Design review of a nanobody against a FeoA-like protein

A lone tryptophan, on a strand near the end of the chain, is the most distinctive residue of the site considered here. It belongs to the target, a ferrous iron transporter FeoA-like domain-containing protein from Rhodospirillaceae. The binder is a nanobody (VHH) of 119 residues. Every structure and outcome below comes from computation rather than measurement.

Target sequence: MTHLSPQTSQGQTAPVTVRALPLGEAREGDVVRVITFRGGGRAVEELLAAGLTPGRVCSVAGMGPGGAVLVDFEGRRLAIGGNVARDIWVRLVGA

Starting binder: QVKLQESGGGLVQPGESLTLSCAVSVRDFDRFALGWYRQAPGKQREMVASINTFGLTSYLDSVKGRFTVSRDNTKNTVKLQMNSLKPEDTAIYYCNALKLGGGNAEDYWGQGTQVTVSS

Numbering runs sequentially along each chain and follows no antibody scheme. Each mutant carries substitutions in the binder and is compared with the parent sequence, meaning the best design so far. The first parent is the starting binder, which has no reliable modelled position on the target.

Leu56→Trp in CDR2 and Leu98→Ala in CDR3 are together predicted to weaken binding. One leucine becomes a bulky ring system and the other shrinks to a methyl group. Neither parent nor mutant docks convincingly, so contacts cannot explain the decline, and both leucines stay.

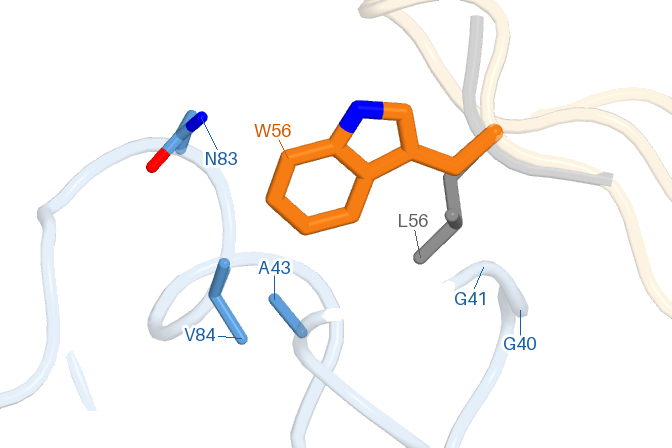
Leu56→Trp near target Gly40, Ala43 and Val84, with the old binder laid onto the new pose; close-ups show the old side chain in gray, the new in orange and target residues in blue. Dashes in these pictures mark polar contacts in a single prediction; a bond that most other predictions lack is treated as absent in the text.

Should Ser58→Arg be made in CDR2, recognition of the target is expected to deteriorate. A small hydroxyl side chain gives way to a long, positively charged one, but the binder's placement remains too uncertain to say what it meets. Ser58 is retained.

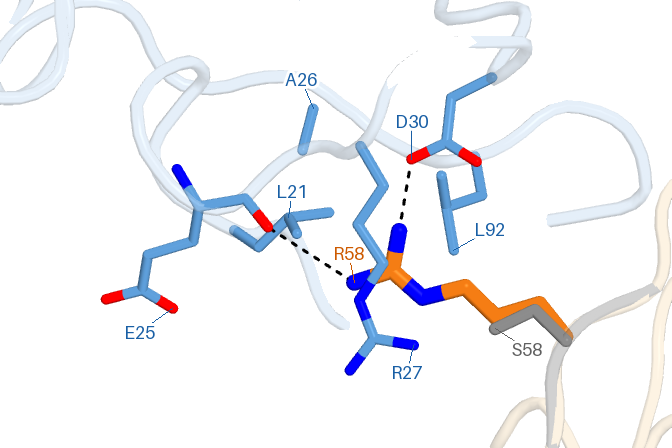
Ser58→Arg near target Glu25, Arg27 and Asp30, with the old binder laid onto the new pose.

Given Phe54→Asn and Ser58→Val in CDR2 and Tyr108→Phe in CDR3, the binder is predicted to bind worse. The first position becomes more polar, while the other two lose hydroxyl groups. There is still no dependable complex to inspect, and the cost cannot be assigned to any one substitution. None is kept.

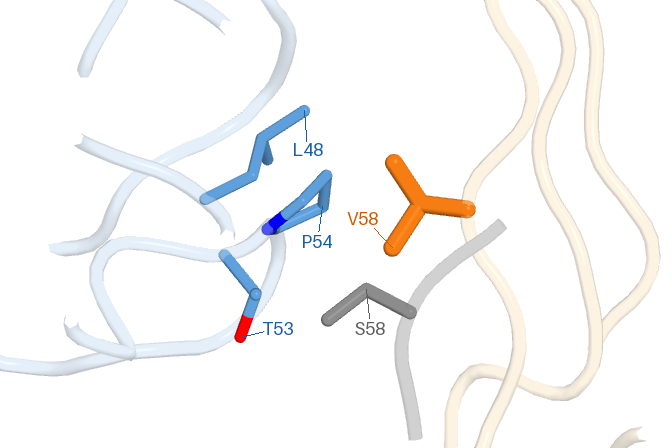
Ser58→Val beside target Leu48, Thr53 and Pro54.

With Leu100→Arg in CDR3, modelled engagement of the target is reduced relative to the parent sequence. The substitution puts a charge in place of a hydrophobic side chain, though without a settled pose the reason for the loss stays open. Leu100 remains.

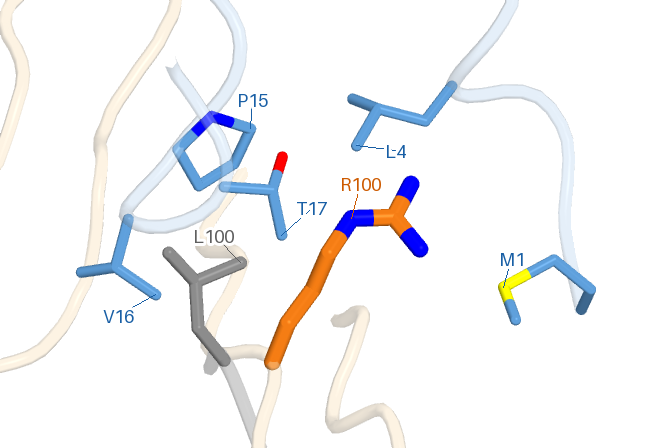
Leu100→Arg near target Pro15, Val16 and Thr17, with the old binder laid onto the new pose.

If the binder undergoes Ala105→Ile in CDR3, its complex is predicted to form about as readily as before. The larger, branched side chain leaves the docking unresolved, and the starting binder continues as the parent sequence.

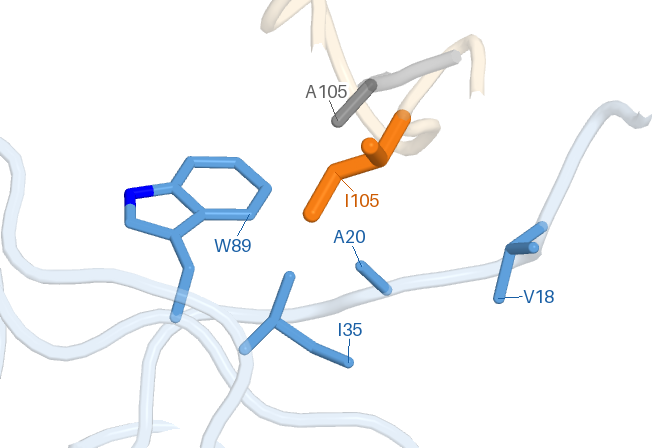
Ala105→Ile among target Val18, Ala20, Ile35 and Trp89.

Gly103→Trp in CDR3 raises predicted affinity, and a credible pose appears. The backbone of binder Trp103 hydrogen-bonds to the backbone of target Ala20, and the residue rests against target Leu21, Pro22 and Glu25. Replacing a flexible glycine may steady the loop while also supplying surface to bury. Trp103 enters the parent sequence.

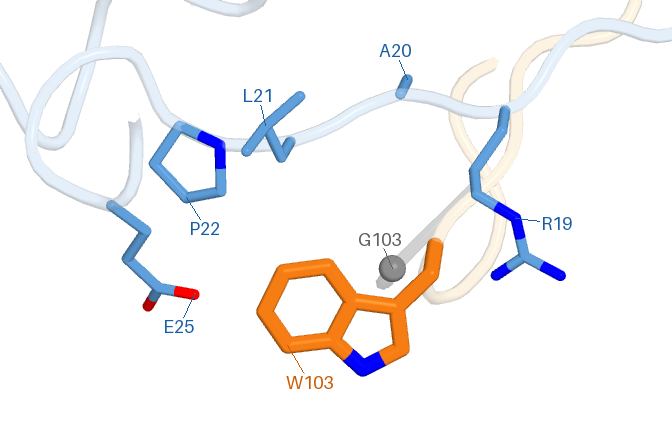
Gly103→Trp beside target Ala20, Leu21, Pro22 and Glu25.

Asn104→Asp, next door in CDR3, is predicted to weaken binding greatly. Binder Asn104 lies against target Thr17 in the parent, whereas the mutant can no longer be placed reliably. The two side chains are nearly the same shape, which suggests that the new negative charge or the lost amide donor is responsible. Asn104 stays.

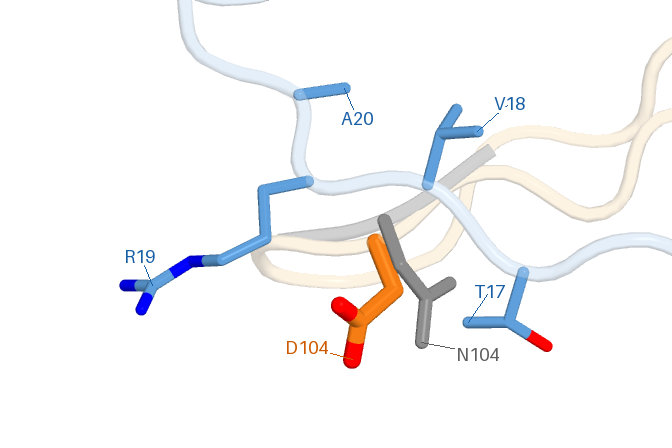
Asn104→Asp alongside target Thr17, Val18, Arg19 and Ala20.

Should Ser50→Tyr be made in CDR2, recognition is expected to improve greatly. The serine only grazes target Pro54. The tyrosine hydrogen-bonds to target Thr36 and the backbone of target Phe37, and lies against target Leu48 and Pro54. It appears to bridge a gap with the chemistry this patch suits, a ring for the nonpolar surface and a hydroxyl for the strand beside it. Binder Met47 loses its contact with target Thr53, and binder Phe54 its contact with target Arg38, but the gain evidently outweighs both. Tyr50 is carried forward.

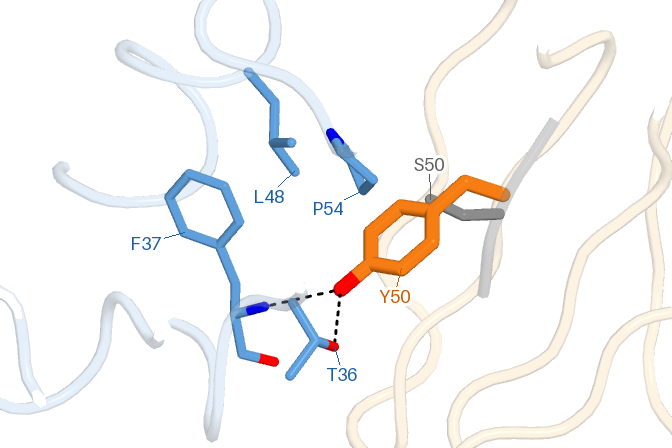
Ser50→Tyr among target Thr36, Phe37, Leu48 and Pro54.

Given Ala105→Thr in CDR3, the binder is predicted to bind far worse. The alanine pairs backbone to backbone with target Val18 and touches target Ile35. Threonine keeps that pairing and adds a hydrogen bond to the same backbone, but loses the Ile35 contact, while binder Trp103 comes away from target Pro22. A polar branch here may disturb the seating of the loop by more than a hydrogen bond can repay. The earlier isoleucine says little about size, since it sits in a binder with no defined pose. Ala105 is kept.

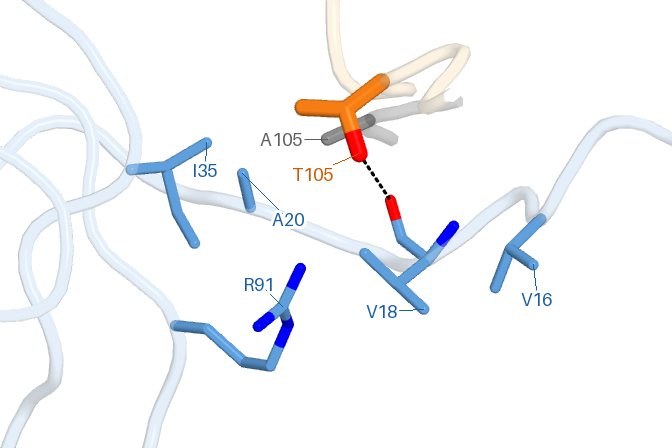
Ala105→Thr near target Val16, Val18, Ala20 and Ile35.

With Leu100→Asn, Asn104→Trp and Tyr108→Val, all in CDR3, modelled engagement falls far below that of the parent sequence. In the parent, binder Leu100 nestles against target Thr36, Arg38 and Trp89, the lone tryptophan. Binder Asn104 meets target Thr17, and binder Tyr108 covers target Pro15. The mutant has no trustworthy pose. Lost hydrophobic packing and misplaced bulk are both plausible causes, and all three substitutions are dropped.

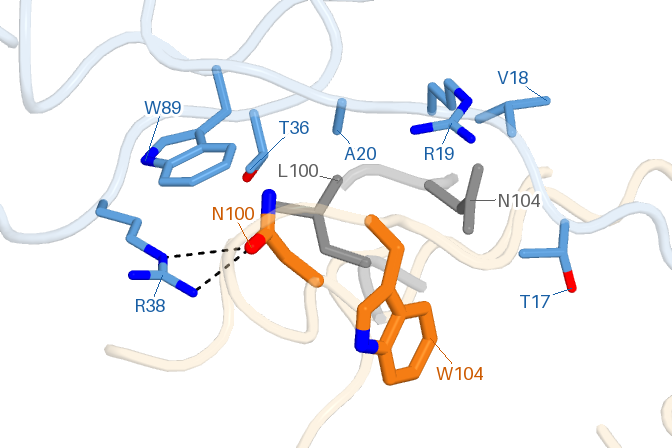
Leu100→Asn and Asn104→Trp with target Thr17, Thr36, Arg38 and Trp89.

If the binder undergoes Asn52→Met and Phe54→Tyr in CDR2, its complex is predicted to form much less readily. Binder Asn52 hydrogen-bonds to the backbone of target Phe37 and Gly39, and binder Phe54 lies over target Gly39 and Gly40. The mutant loses its defined placement. Methionine cannot reproduce the amide's hydrogen bonds, making it the likelier cause, although the two substitutions are not tested apart. Neither is kept.

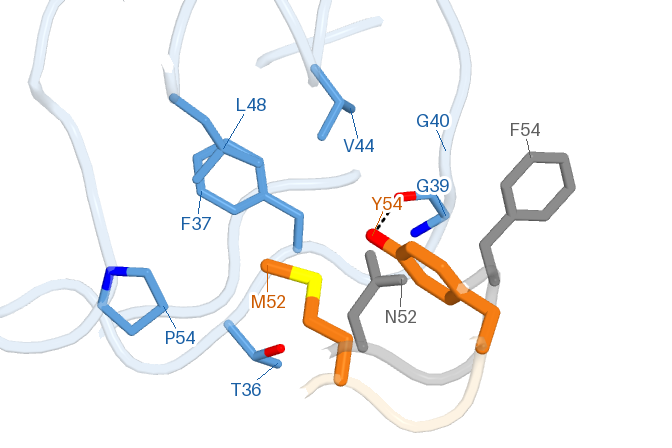
Asn52→Met and Phe54→Tyr beside target Phe37, Gly39 and Gly40.

Tyr108→Trp in CDR3 raises computed affinity. The tyrosine contacts target Pro15, and the tryptophan keeps that contact while reaching target Thr13. Nearby, binder Glu106 gains a hydrogen bond and packing with target Thr17, while binder Asp107 stops packing against target Val16. Aromatic faces sit well on proline rings, and the broader indole probably covers this loop better. Trp108 joins the parent sequence.

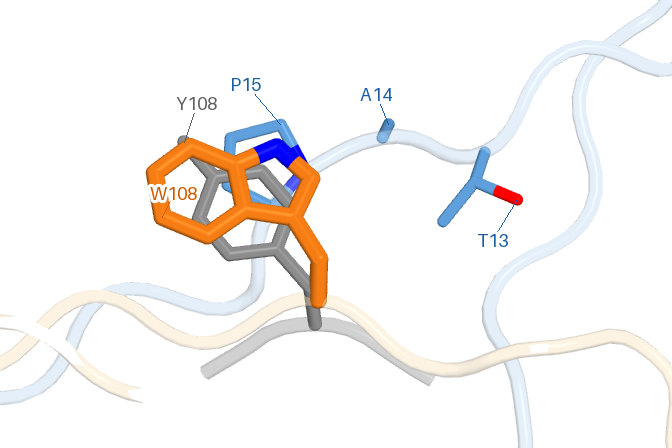
Tyr108→Trp next to target Thr13, Ala14 and Pro15.

Asn52→Trp in CDR2, with Gly102→Val and Trp103→Leu in CDR3, is predicted to weaken binding severely. In the parent, binder Asn52 bonds to the target backbone at Phe37 and Gly39, binder Gly102 skims target Trp89, and binder Trp103 holds the target stretch from Ala20 to Glu25. No reliable pose survives. Loss of Asn52 again accompanies a collapse, but either CDR3 substitution could contribute. The parent sequence stands.

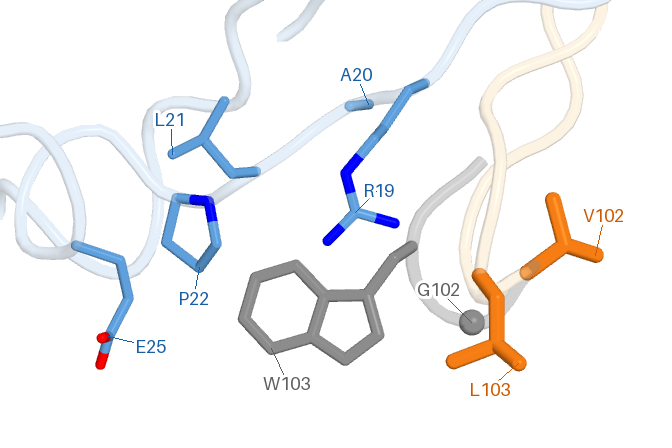
Trp103→Leu and Gly102→Val near target Ala20, Pro22 and Glu25, with the mutant laid onto the earlier design's pose.

Should Thr57→Leu in CDR2 and Asp107→Glu in CDR3 be made, recognition is expected to continue essentially unaltered. Binder position 57 only brushes target Leu48 with either side chain. Binder Glu107 gives up the aspartate's contact with target Met1 but keeps the backbone pairing with target Val16, which may be what matters there. Binder Leu56 trades target Glu45 for Phe37, binder Met47 leaves target Pro54, and binder Glu106 loses its hydrogen bond to target Thr17. Neither substitution is adopted.

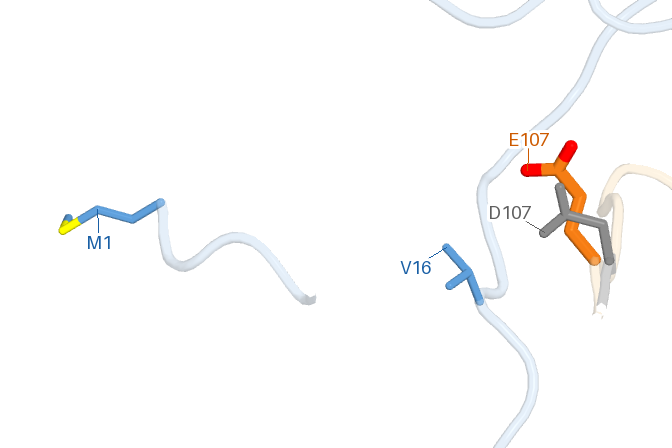
Asp107→Glu with target Met1 and Val16.

Given Leu56→Ile in CDR2 and Trp103→Arg in CDR3, the binder is predicted to bind better. The isoleucine keeps leucine's contacts with Val44, Glu45 and Leu48 on the target helix and adds target Gly40. The arginine preserves the backbone bond to target Ala20, and exchanges the tryptophan's packing for a salt bridge with target Glu25 and contact with target Trp89. Charge pairing is an attractive explanation, but the isoleucine may share the credit. Both are carried forward.

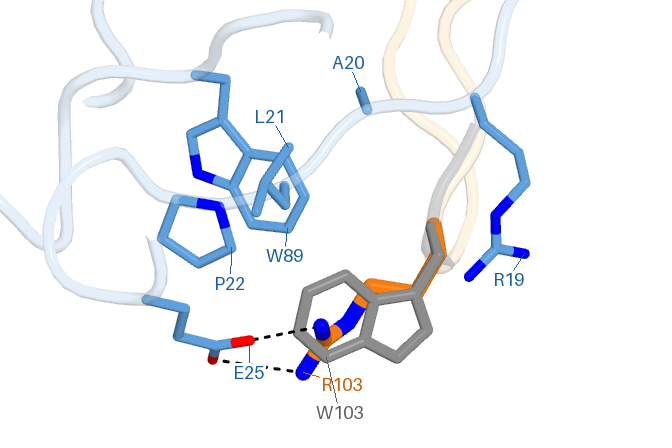
Trp103→Arg among target Ala20, Pro22, Glu25 and Trp89.

With Thr53→Asn in CDR2 and Lys99→Arg and Asn104→Asp in CDR3, modelled engagement is reduced. Binder position 53 goes from no stable contact to a glancing one with target Phe37 and Arg38, and binder position 99 has no lasting contact in either form. Binder Asp104 still lies against target Thr17, but binder Glu106 loses its hydrogen bond to that residue. Because the aspartate also fares badly alone, it is the leading suspect, perhaps through adding charge to an already acidic stretch of CDR3. The set is discarded.

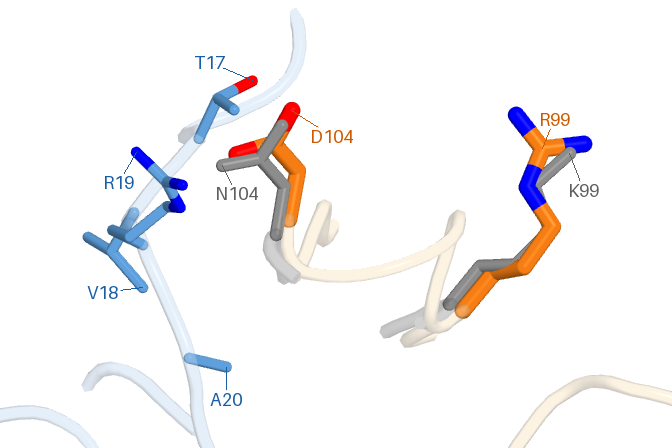
Asn104→Asp and Lys99→Arg with target Thr17, Val18, Arg19 and Ala20.

If the binder undergoes Ala33→Ser in CDR1 with Thr53→Asn and Phe54→Ala in CDR2, its complex is predicted to form more readily. Binder Ala33 scarcely reaches target Thr36, whereas the serine hydrogen-bonds to it. Binder Asn53 bonds to the backbone of target Gly39, where the threonine has no steady partner. Binder Ala54 keeps the phenylalanine's contact with target Gly39 but not Gly40. Removing the ring may let the asparagine approach, since it makes no such bond in the previous mutant, though no single contribution is isolated. All three enter the parent sequence.

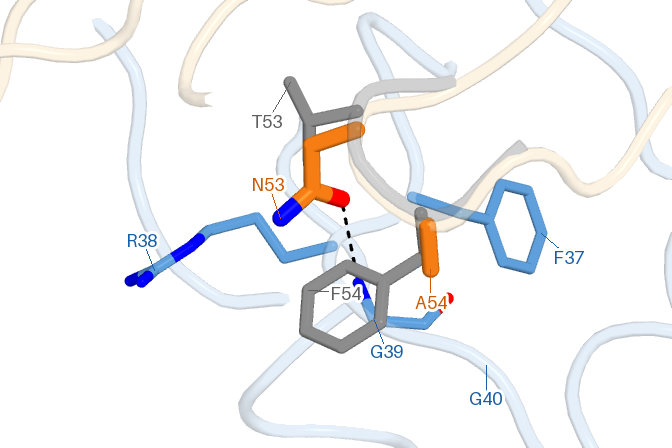
Phe54→Ala and Thr53→Asn beside target Phe37, Arg38, Gly39 and Gly40.

Leu100→Met in CDR3 leaves predicted affinity about unchanged. Methionine retains leucine's contacts with target Thr36 and Trp89 but not Arg38, and the hydrogen bond from binder Glu106 to target Thr17 disappears. A nonpolar side chain of similar size seems sufficient here. With nothing gained, Leu100 stays.

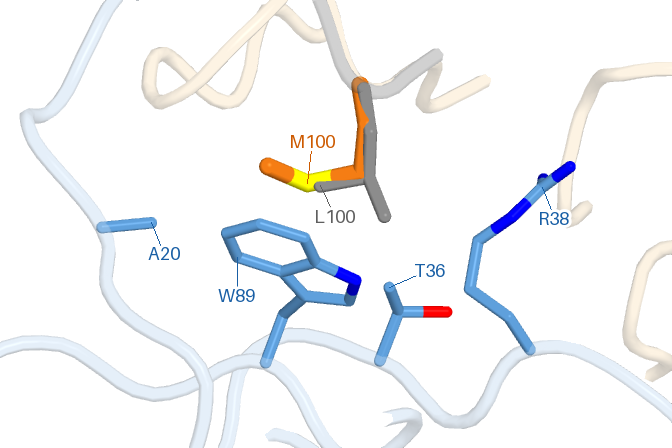
Leu100→Met among target Thr36, Arg38 and Trp89.

Tyr50→Ser, which restores the starting residue in CDR2, is predicted to weaken binding greatly. The hydrogen bonds to target Thr36 and Phe37 and the packing against target Leu48 vanish, leaving only a faint touch on target Pro54. The pose shifts, and binder Ile56 lifts away from target Val44, Glu45 and Leu48. The tyrosine therefore appears to position other parts of CDR2 as well as making its own contacts, and it is retained.

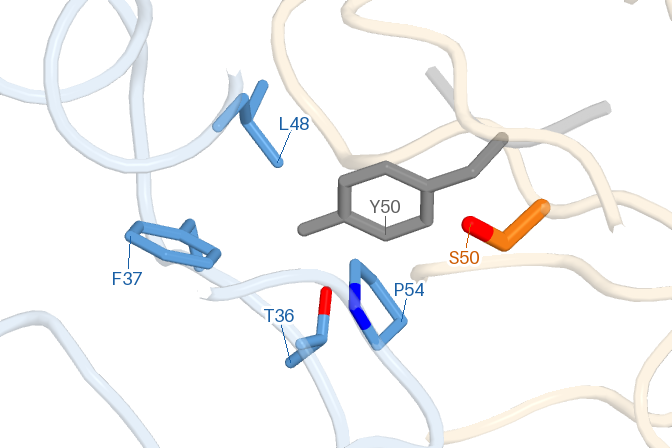
Tyr50→Ser with target Thr36, Phe37, Leu48 and Pro54.

The best design overall differs from the start by Ala33→Ser, Ser50→Tyr, Thr53→Asn, Phe54→Ala, Leu56→Ile, Gly103→Arg (by way of tryptophan) and Tyr108→Trp. It has a confidently modelled interface and is predicted to bind far better than the starting binder.

Final binder: QVKLQESGGGLVQPGESLTLSCAVSVRDFDRFSLGWYRQAPGKQREMVAYINNAGITSYLDSVKGRFTVSRDNTKNTVKLQMNSLKPEDTAIYYCNALKLGGRNAEDWWGQGTQVTVSS

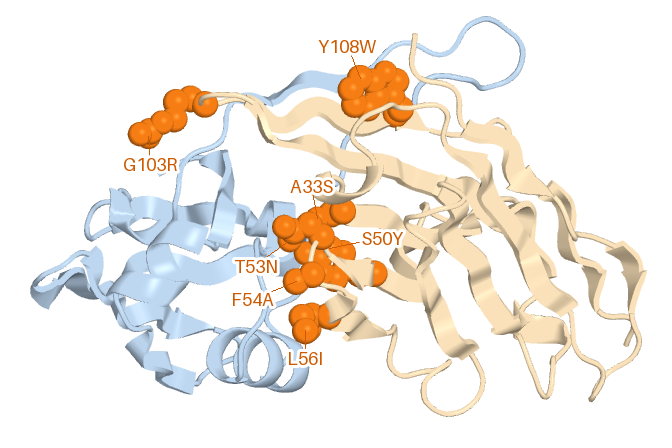
The whole final complex, with the target in pale blue, the binder in pale orange and the side chains that differ from the start as orange spheres.

The predictions favor a binder that holds this target with both CDR2 and CDR3. The best-supported anchor is binder Tyr50, tested alone in both directions, which combines packing on target Leu48 and Pro54 with hydrogen bonds to target Thr36 and Phe37. Around it they favor small polar side chains, with binder Ser33 addressing target Thr36, and binder Asn52 and Asn53 addressing the target backbone around Gly39. A small residue suffices at binder position 54, and an aliphatic one at 56 covers the target helix. These supporting preferences come from combined substitutions and are less certain.

In CDR3, the predictions favor backbone pairing of binder positions 103, 105 and 107 with target Ala20, Val18 and Val16 respectively. The preferred binder side chains are a medium hydrophobic one at 100 against target Trp89, an arginine at 103 within reach of target Glu25 (tryptophan also improves on glycine), a neutral asparagine at 104, an alanine at 105 against target Ile35, and a broad aromatic at 108 over target Pro15. They argue against shrinking binder Tyr50, placing aspartate at 104 or threonine at 105 and, more tentatively, replacing Asn52 or making position 100 polar. An added hydrogen bond appears worthwhile only when the surrounding packing largely survives it.